# Substitutions in an antibody Fv against a Methanospirillum DNA polymerase beta-like region

The target is the DNA polymerase beta-like region from Methanospirillum.

Target sequence: MNRDQEGFSSDEKVIFNVIYSYASQIQEKYGEKIKRVILFGSWARGEGNSGSDVDLLVITSKLPIKSKIDIIGTACSFFTKTNVYLSIKVFSEDEFEQERDFSFIKTVIMEGKQIA

Starting Fv, numbered sequentially along each chain: VH: EVQLQESGPSLVKPSQTLSLTCSVTGDSVSSRSWSWIRKFPGNKLEYMGYIDFEGDAYYHPSLKSRISITRDTSKNQYYLQLNSVTTEDTATYYCARYTLRYWGQGTSVTVSS VL: DIVLTQSPATLSVTPGDSVSLSCRASQSVDSNLHWYQQKSHESPRLLIKYAFLRLSGIPSRFSGSGSGTDFTLSINSVETEDFGMYFCQQSSSSPRTFGGGTKLEIK

Backbone model:
Amino acid sequence: MNRDQEGFSSDEKVIFNVIYSYASQIQEKYGEKIKRVILFGSWARGEGNSGSDVDLLVITSKLPIKSKIDIIGTACSFFTKTNVYLSIKVFSEDEFEQERDFSFIKTVIMEGKQIA
Amino acid sequence: EVQLQESGPSLVKPSQTLSLTCSVTGDSVSSRSWSWIRKFPGNKLEYMGYIDFEGDAYYHPSLKSRISITRDTSKNQYYLQLNSVTTEDTATYYCARYTLRYWGQGTSVTVSS
Amino acid sequence: DIVLTQSPATLSVTPGDSVSLSCRASQSVDSNLHWYQQKSHESPRLLIKYAFLRLSGIPSRFSGSGSGTDFTLSINSVETEDFGMYFCQQSSSSPRTFGGGTKLEIK
Repeated sequence: MNRDQEGFSSDEKVIFNVIYSYASQIQEKYGEKIKRVILFGSWARGEGNSGSDVDLLVITSKLPIKSKIDIIGTACSFFTKTNVYLSIKVFSEDEFEQERDFSFIKTVIMEGKQIA
Repeated sequence: EVQLQESGPSLVKPSQTLSLTCSVTGDSVSSRSWSWIRKFPGNKLEYMGYIDFEGDAYYHPSLKSRISITRDTSKNQYYLQLNSVTTEDTATYYCARYTLRYWGQGTSVTVSS
Repeated sequence: DIVLTQSPATLSVTPGDSVSLSCRASQSVDSNLHWYQQKSHESPRLLIKYAFLRLSGIPSRFSGSGSGTDFTLSINSVETEDFGMYFCQQSSSSPRTFGGGTKLEIK
């Protein structure tokens, strides 16, 4: 796998640019209500390829369901433009802490990389 | 093309209120969060606060007692009000979109008697 | 508040030189560190977001690196239009803060 001066492959550059553009777009609207954006799954493990979903956990302040749907739906425009599928889960800070010992959140804690 | 333009007085007397307007084109004030930043003499930048897409404002703790950020979505504008100014509020004031990708040109404000 | 310390305060160079500007954070900001250029009488211009992502339209001679507390903006073969102020800014914690700046000037 060819890497540039910063140590990234061309696939990784595309993926991280999409992830950070998504993070920026939701931050532009929701401000500091977006607490963390965490990459998990195959891309976080270094096992990602062009066919892999990009798995993100977005941790927020408490938000109404309409806002959670909006945050998830924002990812759809990125698939159309970039052919990169962002798979979004949205948890409040309280939900993240309450579920810390459950298998999904444990997996995110073990393998996740905080993006924003 | 997103563009921001500051307007307001260039000179304000101590103890008065500084009021600035940011006019936005190419984007909707109601769809984003919008910031105010200032740059002091000597090149020190300070993030003052922002107003979110719902109209709720968030402020730097040191300014919270005297700052107000508001908006008028029908005019596509948002505003800075800074009360009880002193000479230490002399700065260039910028409006910018929340992630600071887009900035206005800046407006220089001097606080002097 | 997270303090960002930029060094050197002033960097005097000849066009064609390659330079590195340092930004150090008082605590980890992960990759939430952004670089701006500001020329005289202009507003700040975002160059690099998230430590390493160059914005569209920014010349490839600009690059960013680092994570955590130590960050570098590199300019390969400085051009005359590159002289001015350079600021880092963190978005990891409230309040968001800027570094004190590095002035890049002609030798």

All structures and outcomes here are predicted rather than measured, and real binding may differ.

## Trial 1: heavy Tyr98Glu and light Leu53Met

Do heavy Tyr98Glu and light Leu53Met give a better, worse or equivalent binder?

Result: A far worse predicted binder. Heavy Tyr98 in CDR-H3 lies against target Gln27, Glu28 and Gly31, whereas glutamate hardly engages them, and neighbouring heavy Thr99 loses its hydrogen bonds to target Glu28. Charge repulsion is a plausible cause, although light Met53 also gives up contact with target Asn17. The starting design remains the baseline.

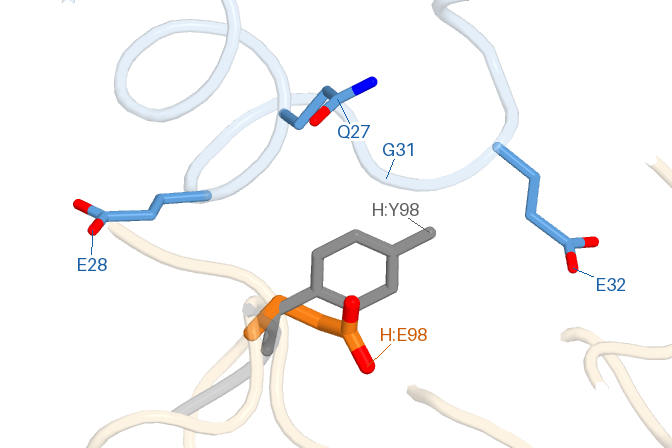
Heavy Tyr98Glu near target Gln27, Glu28 and Gly31, with the old side chain gray, the new one orange and target residues blue. These views use one predicted model apiece and draw its polar contacts as dashes; a bond that most other predictions lack is treated as absent in the text.

## Trial 2: heavy Phe53Thr and light Phe52Trp

Might heavy Phe53Thr and light Phe52Trp make this a weaker binder?

Result: Yes, much weaker in the prediction. In CDR-H2, threonine adds a hydrogen bond to the backbone of target Lys29 but loses the ring's packing against target Tyr30. Light Trp52 in CDR-L2 adds contact with target Phe16. The lost aromatic packing may matter, but either substitution could be responsible.

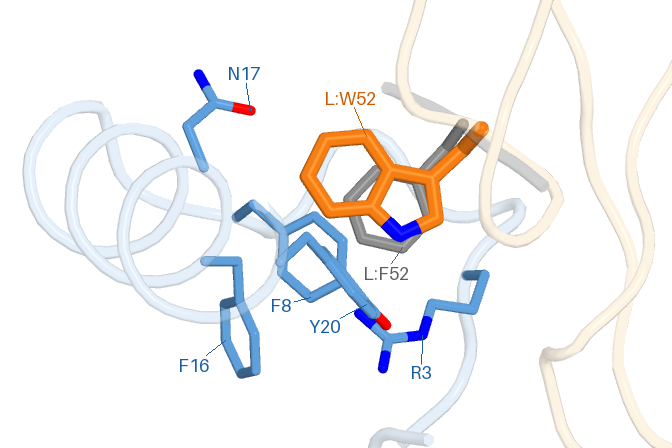
Light Phe52Trp with target Phe8, Phe16 and Tyr20.

## Trial 3: heavy Ser33Gly and light Lys49Met

Relative to the baseline, would heavy Ser33Gly and light Lys49Met be expected to raise or lower binding?

Result: Lower it, most likely. Glycine in CDR-H1 keeps the backbone hydrogen bond to target Glu28 but lacks the hydroxyl that bonds to the backbone of target Lys29. Light Met49, in the framework, settles against target Ser24. The missing hydroxyl is a reasonable suspect, though it is not tested alone.

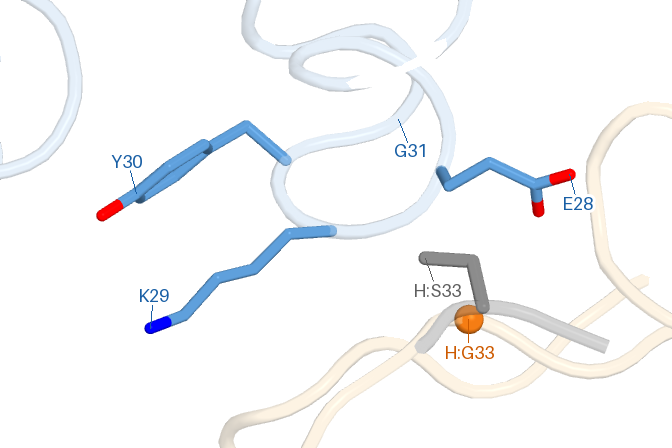
Heavy Ser33Gly with target Glu28 and Lys29.

## Trial 4: heavy Ser33Tyr and light Asp30Glu

Is this binder improved by heavy Ser33Tyr and light Asp30Glu?

Result: It appears not; predicted binding worsens sharply. The model cannot place the antibody reliably, so the new contacts are unknown. In the baseline, light Asp30 only grazes target Gln114, while heavy Ser33 sits against the target backbone, where a large ring probably has no room.

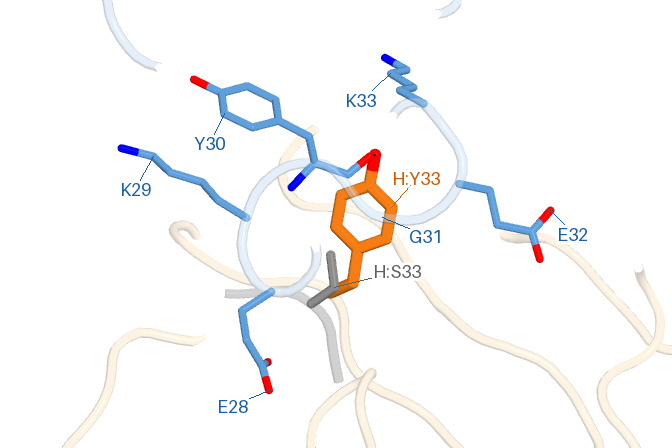
Heavy Ser33Tyr with target Glu28 through Lys33.

## Trial 5: heavy Ser33Met and light Phe52Trp

Do heavy Ser33Met and light Phe52Trp strengthen or weaken the complex?

Result: They greatly weaken the modelled complex, and again no dependable arrangement emerges. Every replacement of heavy Ser33 so far accompanies a loss, suggesting that both its small size and its hydroxyl matter. However, light Trp52 also features in trial 2 and may share the blame.

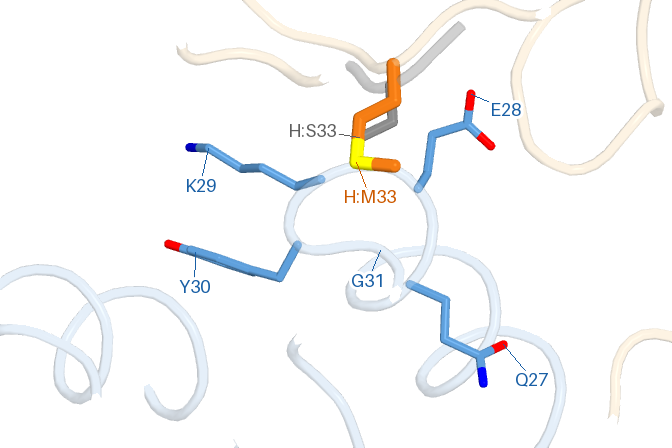
Heavy Ser33Met with target Gln27 through Gly31.

## Trial 6: heavy Ser31Glu and light Asp30Leu

Evaluate heavy Ser31Glu with light Asp30Leu: better binder, worse binder or equivalent?

Result: A better binder, as computed. Both original residues only brush the target. Heavy Glu31 in CDR-H1 now forms a salt bridge with target Lys29, and light Leu30 in CDR-L1 rests against target Gln114. Complementary charge, added packing or both could explain the gain. Both substitutions enter the baseline.

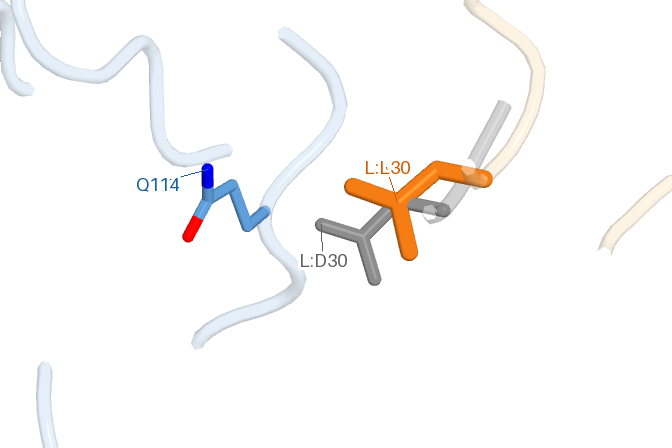
Light Asp30Leu with target Gln114.

## Trial 7: light Leu53Ile

Would light Leu53Ile make the binder weaker?

Result: Not weaker, just about equivalent in the prediction. Isoleucine covers target Asn17 and Tyr20 as leucine does, and nearby light Phe52 picks up target Phe16. This CDR-L2 position seems to accept either branched hydrophobic shape. The baseline keeps leucine.

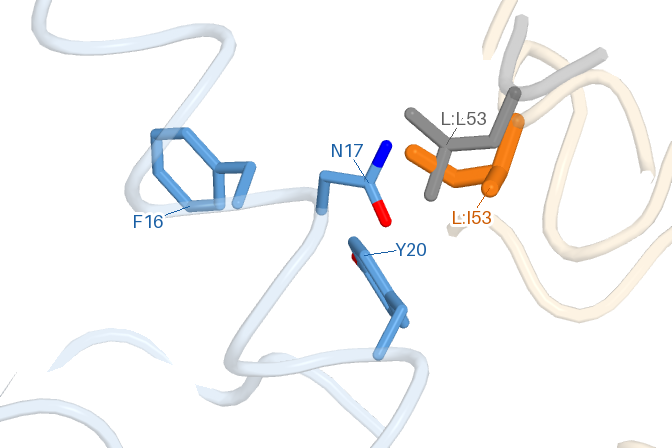
Light Leu53Ile with target Phe16, Asn17 and Tyr20.

## Trial 8: heavy Tyr98Glu

Compared with the baseline, should heavy Tyr98Glu alone raise or lower binding?

Result: It is expected to lower it greatly. The ring's packing against target Gln27, Glu28 and Gly31 disappears, along with the backbone hydrogen bond from this position. Target Glu28 also loses its hydrogen bonds from heavy Thr99 and its packing with heavy Arg97. This substitution is thus damaging without the light-chain change of trial 1, probably because it removes a broad surface and puts one acid beside another.

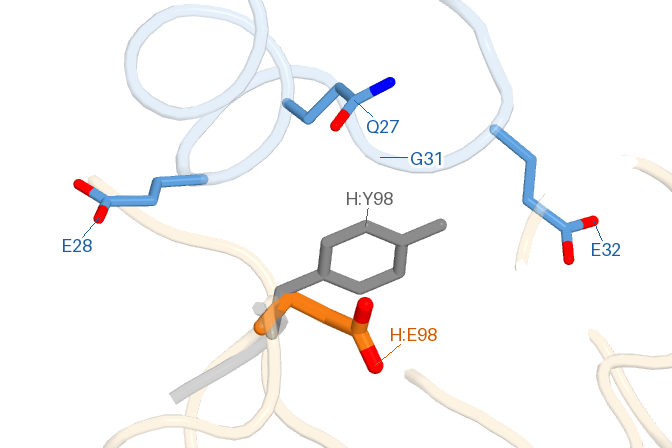
Heavy Tyr98Glu with target Gln27, Glu28, Gly31 and Glu32.

## Trial 9: heavy Tyr50Arg and heavy Asp56Asn

Do heavy Tyr50Arg and heavy Asp56Asn improve the binder?

Result: Apparently not; computed binding worsens. Arginine in CDR-H2 gains a salt bridge with target Glu32 but loses tyrosine's hydrogen bond to that residue's backbone and its contact with target Gly31. Heavy Asn56 drops the aspartate's slight contact with target Lys33. A new charge pair seemingly does not repay these losses.

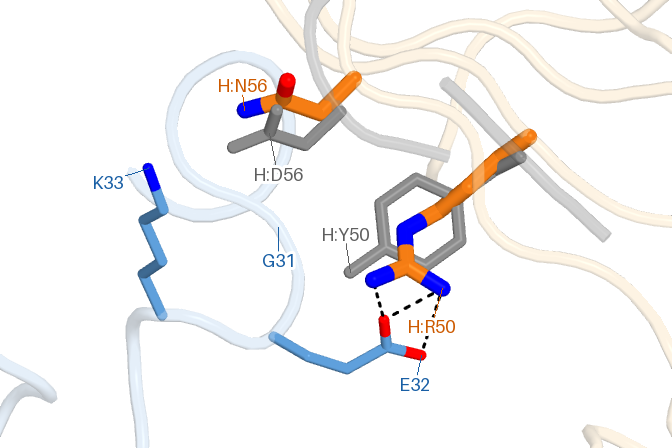
Heavy Tyr50Arg and Asp56Asn with target Gly31, Glu32 and Lys33.

## Trial 10: heavy Arg32Lys

Does heavy Arg32Lys strengthen or weaken the complex?

Result: Neither, according to the model. Lysine in CDR-H1 lies against target Glu28 as arginine does, so either long, positive side chain appears to serve. Arginine stays in the baseline.

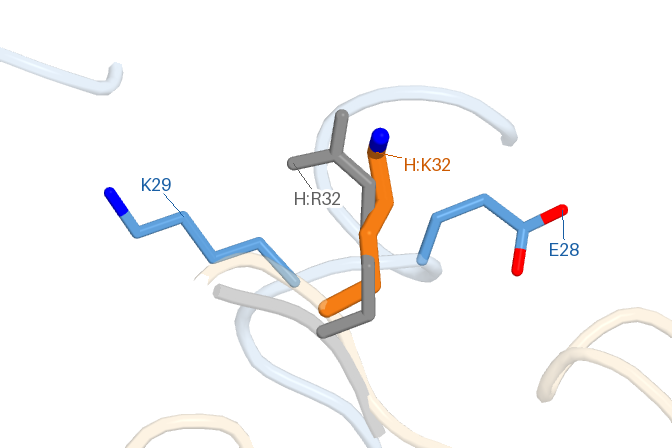
Heavy Arg32Lys with target Glu28 and Lys29.

## Trial 11: light Tyr50Gly

Evaluate light Tyr50Gly: is the binder better, worse or equivalent?

Result: Predicted to be worse. This CDR-L2 tyrosine leans on target Tyr20 and hydrogen bonds to target Ser24 and Gln27, all along one helix face. Glycine leaves only a faint touch on target Tyr20, and a new contact between light Phe52 and target Phe16 evidently cannot compensate.

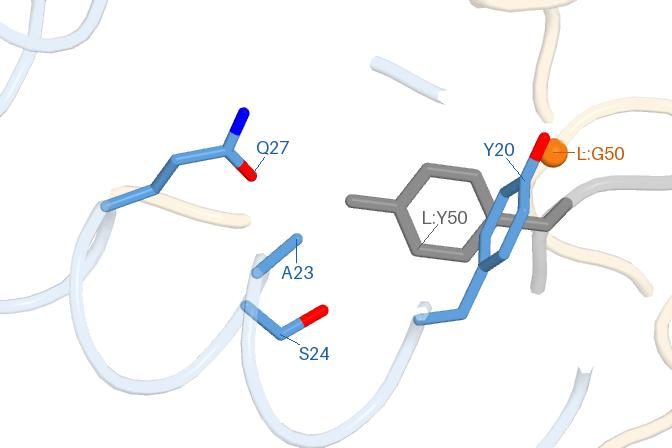
Light Tyr50Gly with target Tyr20, Ser24 and Gln27.

## Trial 12: light Ser31Arg

Might light Ser31Arg give a weaker binder?

Result: Not weaker; predicted to be stronger, in fact. Serine in CDR-L1 scarcely reaches target Tyr20. The longer arginine extends to a target loop, forming a salt bridge with Glu6 and lying against Phe8, while the backbone of light Gly66 gains a hydrogen bond to target Glu6. Both reach and charge plausibly help. The substitution joins the baseline.

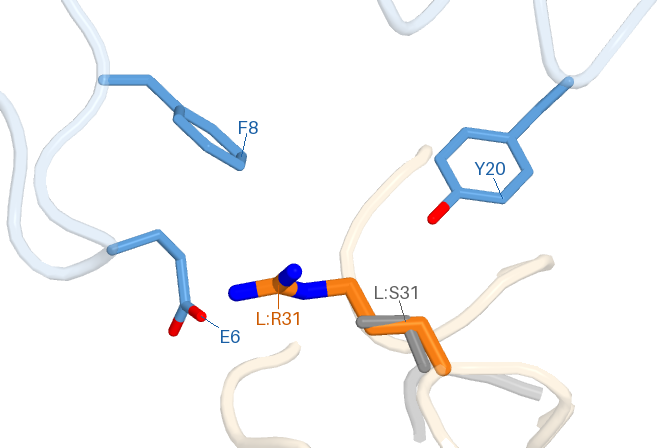
Light Ser31Arg with target Glu6, Phe8 and Tyr20.

## Trial 13: heavy Arg32Glu and light Leu30Phe

Would heavy Arg32Glu and light Leu30Phe be expected to raise or lower binding relative to the baseline?

Result: Most likely lower it. Heavy Glu32 puts a negative charge close to target Glu28, and heavy Glu31 loses its salt bridge with target Lys29. Light Phe30 preserves the contact with target Gln114, making repulsion the likelier explanation.

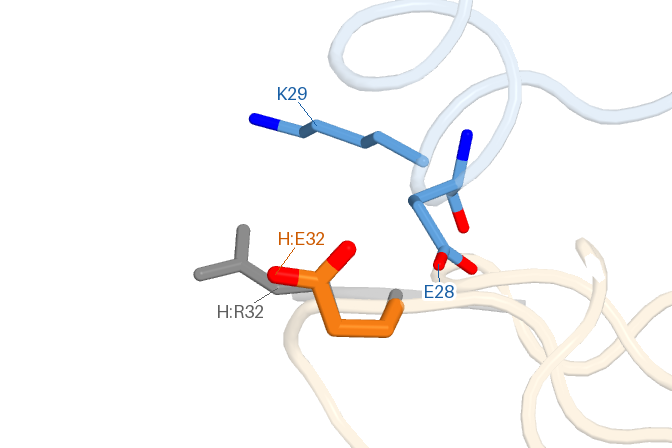
Heavy Arg32Glu with target Glu28 and Lys29.

## Trial 14: heavy Asp52Glu and heavy Tyr58Asp

Is the binder improved by heavy Asp52Glu and heavy Tyr58Asp?

Result: It appears not; predicted binding hardly changes. In CDR-H2, heavy Glu52 maintains the salt bridge with target Lys33, and heavy position 58 stays marginal to the interface. Heavy Tyr98 shifts some packing from target Glu28 to target Glu32. Either acid seems adequate at heavy position 52, and neither substitution is kept.

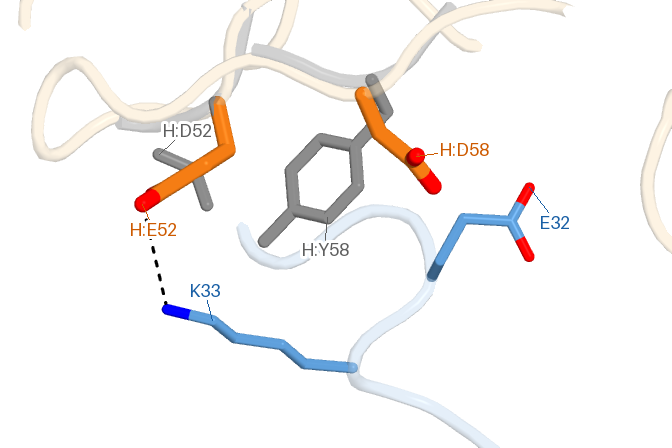
Heavy Asp52Glu and Tyr58Asp with target Glu32 and Lys33.

## Trial 15: light Ser92Leu and light Arg96Lys

Do light Ser92Leu and light Arg96Lys strengthen or weaken the complex?

Result: They strengthen the modelled complex. In CDR-L3, light Leu92 reaches target Ala116 where serine has no lasting contact, while light Lys96 gives up arginine's salt bridge with target Glu32. Elsewhere, light Asn32 gains a hydrogen bond to the backbone of target Ile115, light Phe52 meets target Lys13, and heavy Thr99 meets target Ser24. The added contacts may outweigh the lost bridge, though neither substitution is isolated. Both are carried forward.

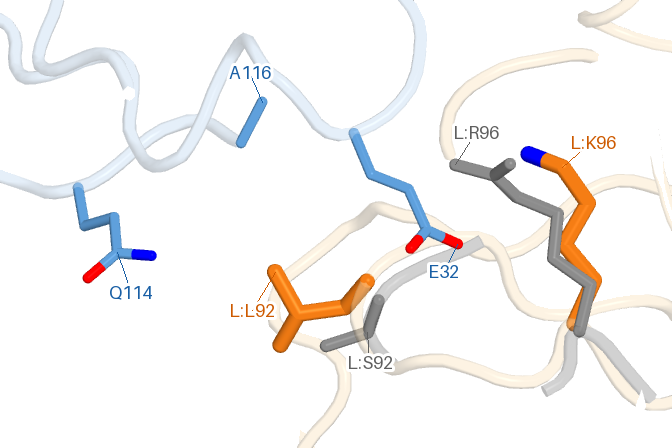
Light Ser92Leu and Arg96Lys with target Glu32, Gln114 and Ala116.

## Trial 16: heavy Arg97Lys and light Asn32Met

Evaluate heavy Arg97Lys with light Asn32Met: better, worse or equivalent?

Result: A worse predicted binder. Lysine in CDR-H3 still touches target Glu28 but loses the salt bridge, perhaps for lack of arginine's reach and forked tip. Light Met32 cannot keep the hydrogen bond to target Ile115 and instead contacts target Ala116, which light Leu92 no longer does. Either polar loss could account for the decline.

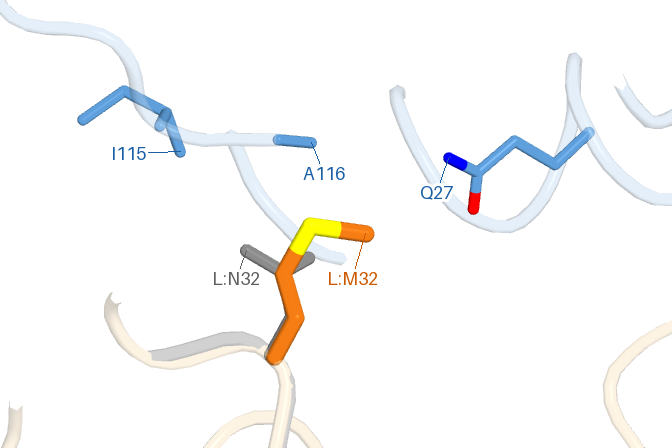
Light Asn32Met with target Gln27, Ile115 and Ala116.

## Trial 17: heavy Phe53Tyr

Could heavy Phe53Tyr make this a weaker binder?

Result: Not weaker, only about equivalent as modelled. Both rings lie against target Lys29 and Tyr30, and the added hydroxyl seems to contribute little. The baseline retains phenylalanine.

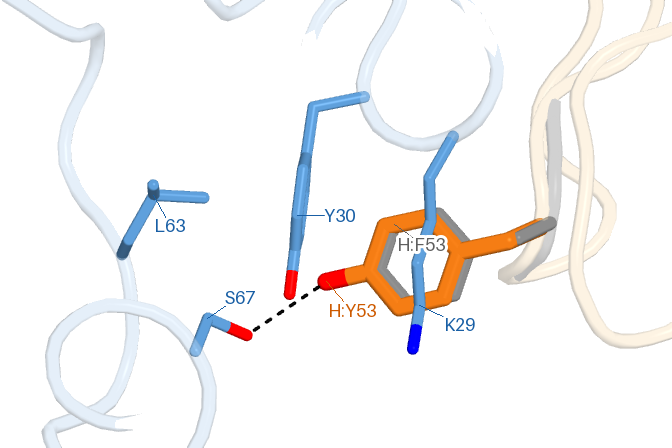
Heavy Phe53Tyr with target Lys29 and Tyr30.

## Trial 18: heavy Thr99Ser and light Leu30Phe

Against the baseline, would heavy Thr99Ser and light Leu30Phe raise or lower binding?

Result: Neither; binding is expected to stay about level. Serine in CDR-H3 keeps the hydrogen bonds to target Glu28 but loses contact with target Ser24, and light Phe30 still covers target Gln114. The salt bridge from heavy Glu31 to target Lys29 disappears at no evident cost, which further implicates heavy Arg32Glu in trial 13. Neither substitution is adopted.

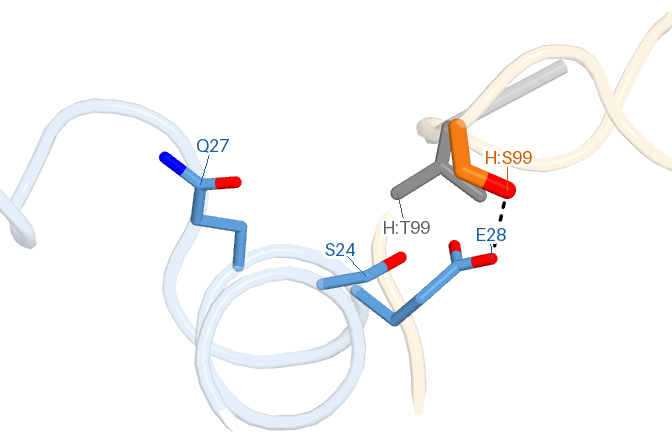
Heavy Thr99Ser with target Ser24, Gln27 and Glu28.

## The final design

The best design comes from trial 15 and carries heavy Ser31Glu with light Asp30Leu, Ser31Arg, Ser92Leu and Arg96Lys. It is predicted to bind far better than the start, with a confidently modelled interface.

Final sequences: VH: EVQLQESGPSLVKPSQTLSLTCSVTGDSVSERSWSWIRKFPGNKLEYMGYIDFEGDAYYHPSLKSRISITRDTSKNQYYLQLNSVTTEDTATYYCARYTLRYWGQGTSVTVSS VL: DIVLTQSPATLSVTPGDSVSLSCRASQSVLRNLHWYQQKSHESPRLLIKYAFLRLSGIPSRFSGSGSGTDFTLSINSVETEDFGMYFCQQSLSSPKTFGGGTKLEIK

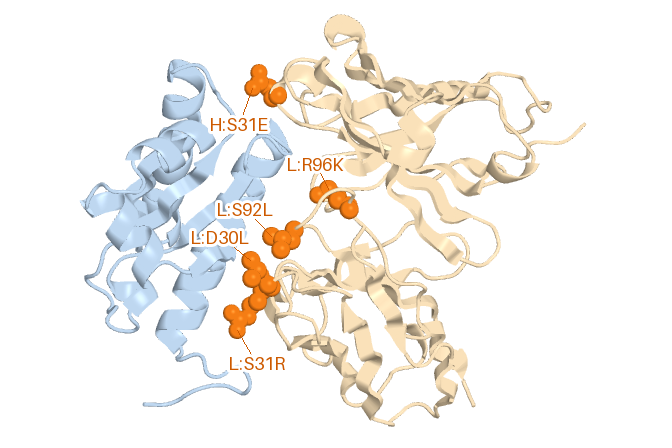
The whole final complex, with the target pale blue, the binder pale orange and side chains that differ from the start as orange spheres.

## What this target wants from a binder

The predictions favor a heavy chain organized around target Glu28, with arginine at heavy 97, tyrosine at heavy 98, a small hydroxyl side chain at heavy 99 and a long, positive one at heavy 32. Alongside, they favor heavy Ser33 and Tyr50 bonding to the target backbone, an aromatic ring at heavy 53, and acids at heavy 52, 54 and 56 facing target Lys33. An acid at heavy 31 suits target Lys29, though that bridge seems dispensable.

On the light chain, they favor Tyr50 and a branched hydrophobic residue at position 53 against target Tyr20. The predicted gains come where short side chains at the rim are replaced. Light Arg31 reaches target Phe8, although its bridge to target Glu6 is absent from the final model. Hydrophobic residues at light 30 and 92, together with light Asn32, engage the target strand from Gln114 to Ala116.

The predictions argue against acids at heavy 32 or 98 and against removing the side chain of light Tyr50. Less certainly, since the evidence comes from paired substitutions, they also discourage replacing heavy Ser33, Tyr50 or Arg97, losing the ring at heavy 53, replacing light Asn32, or placing tryptophan at light 52.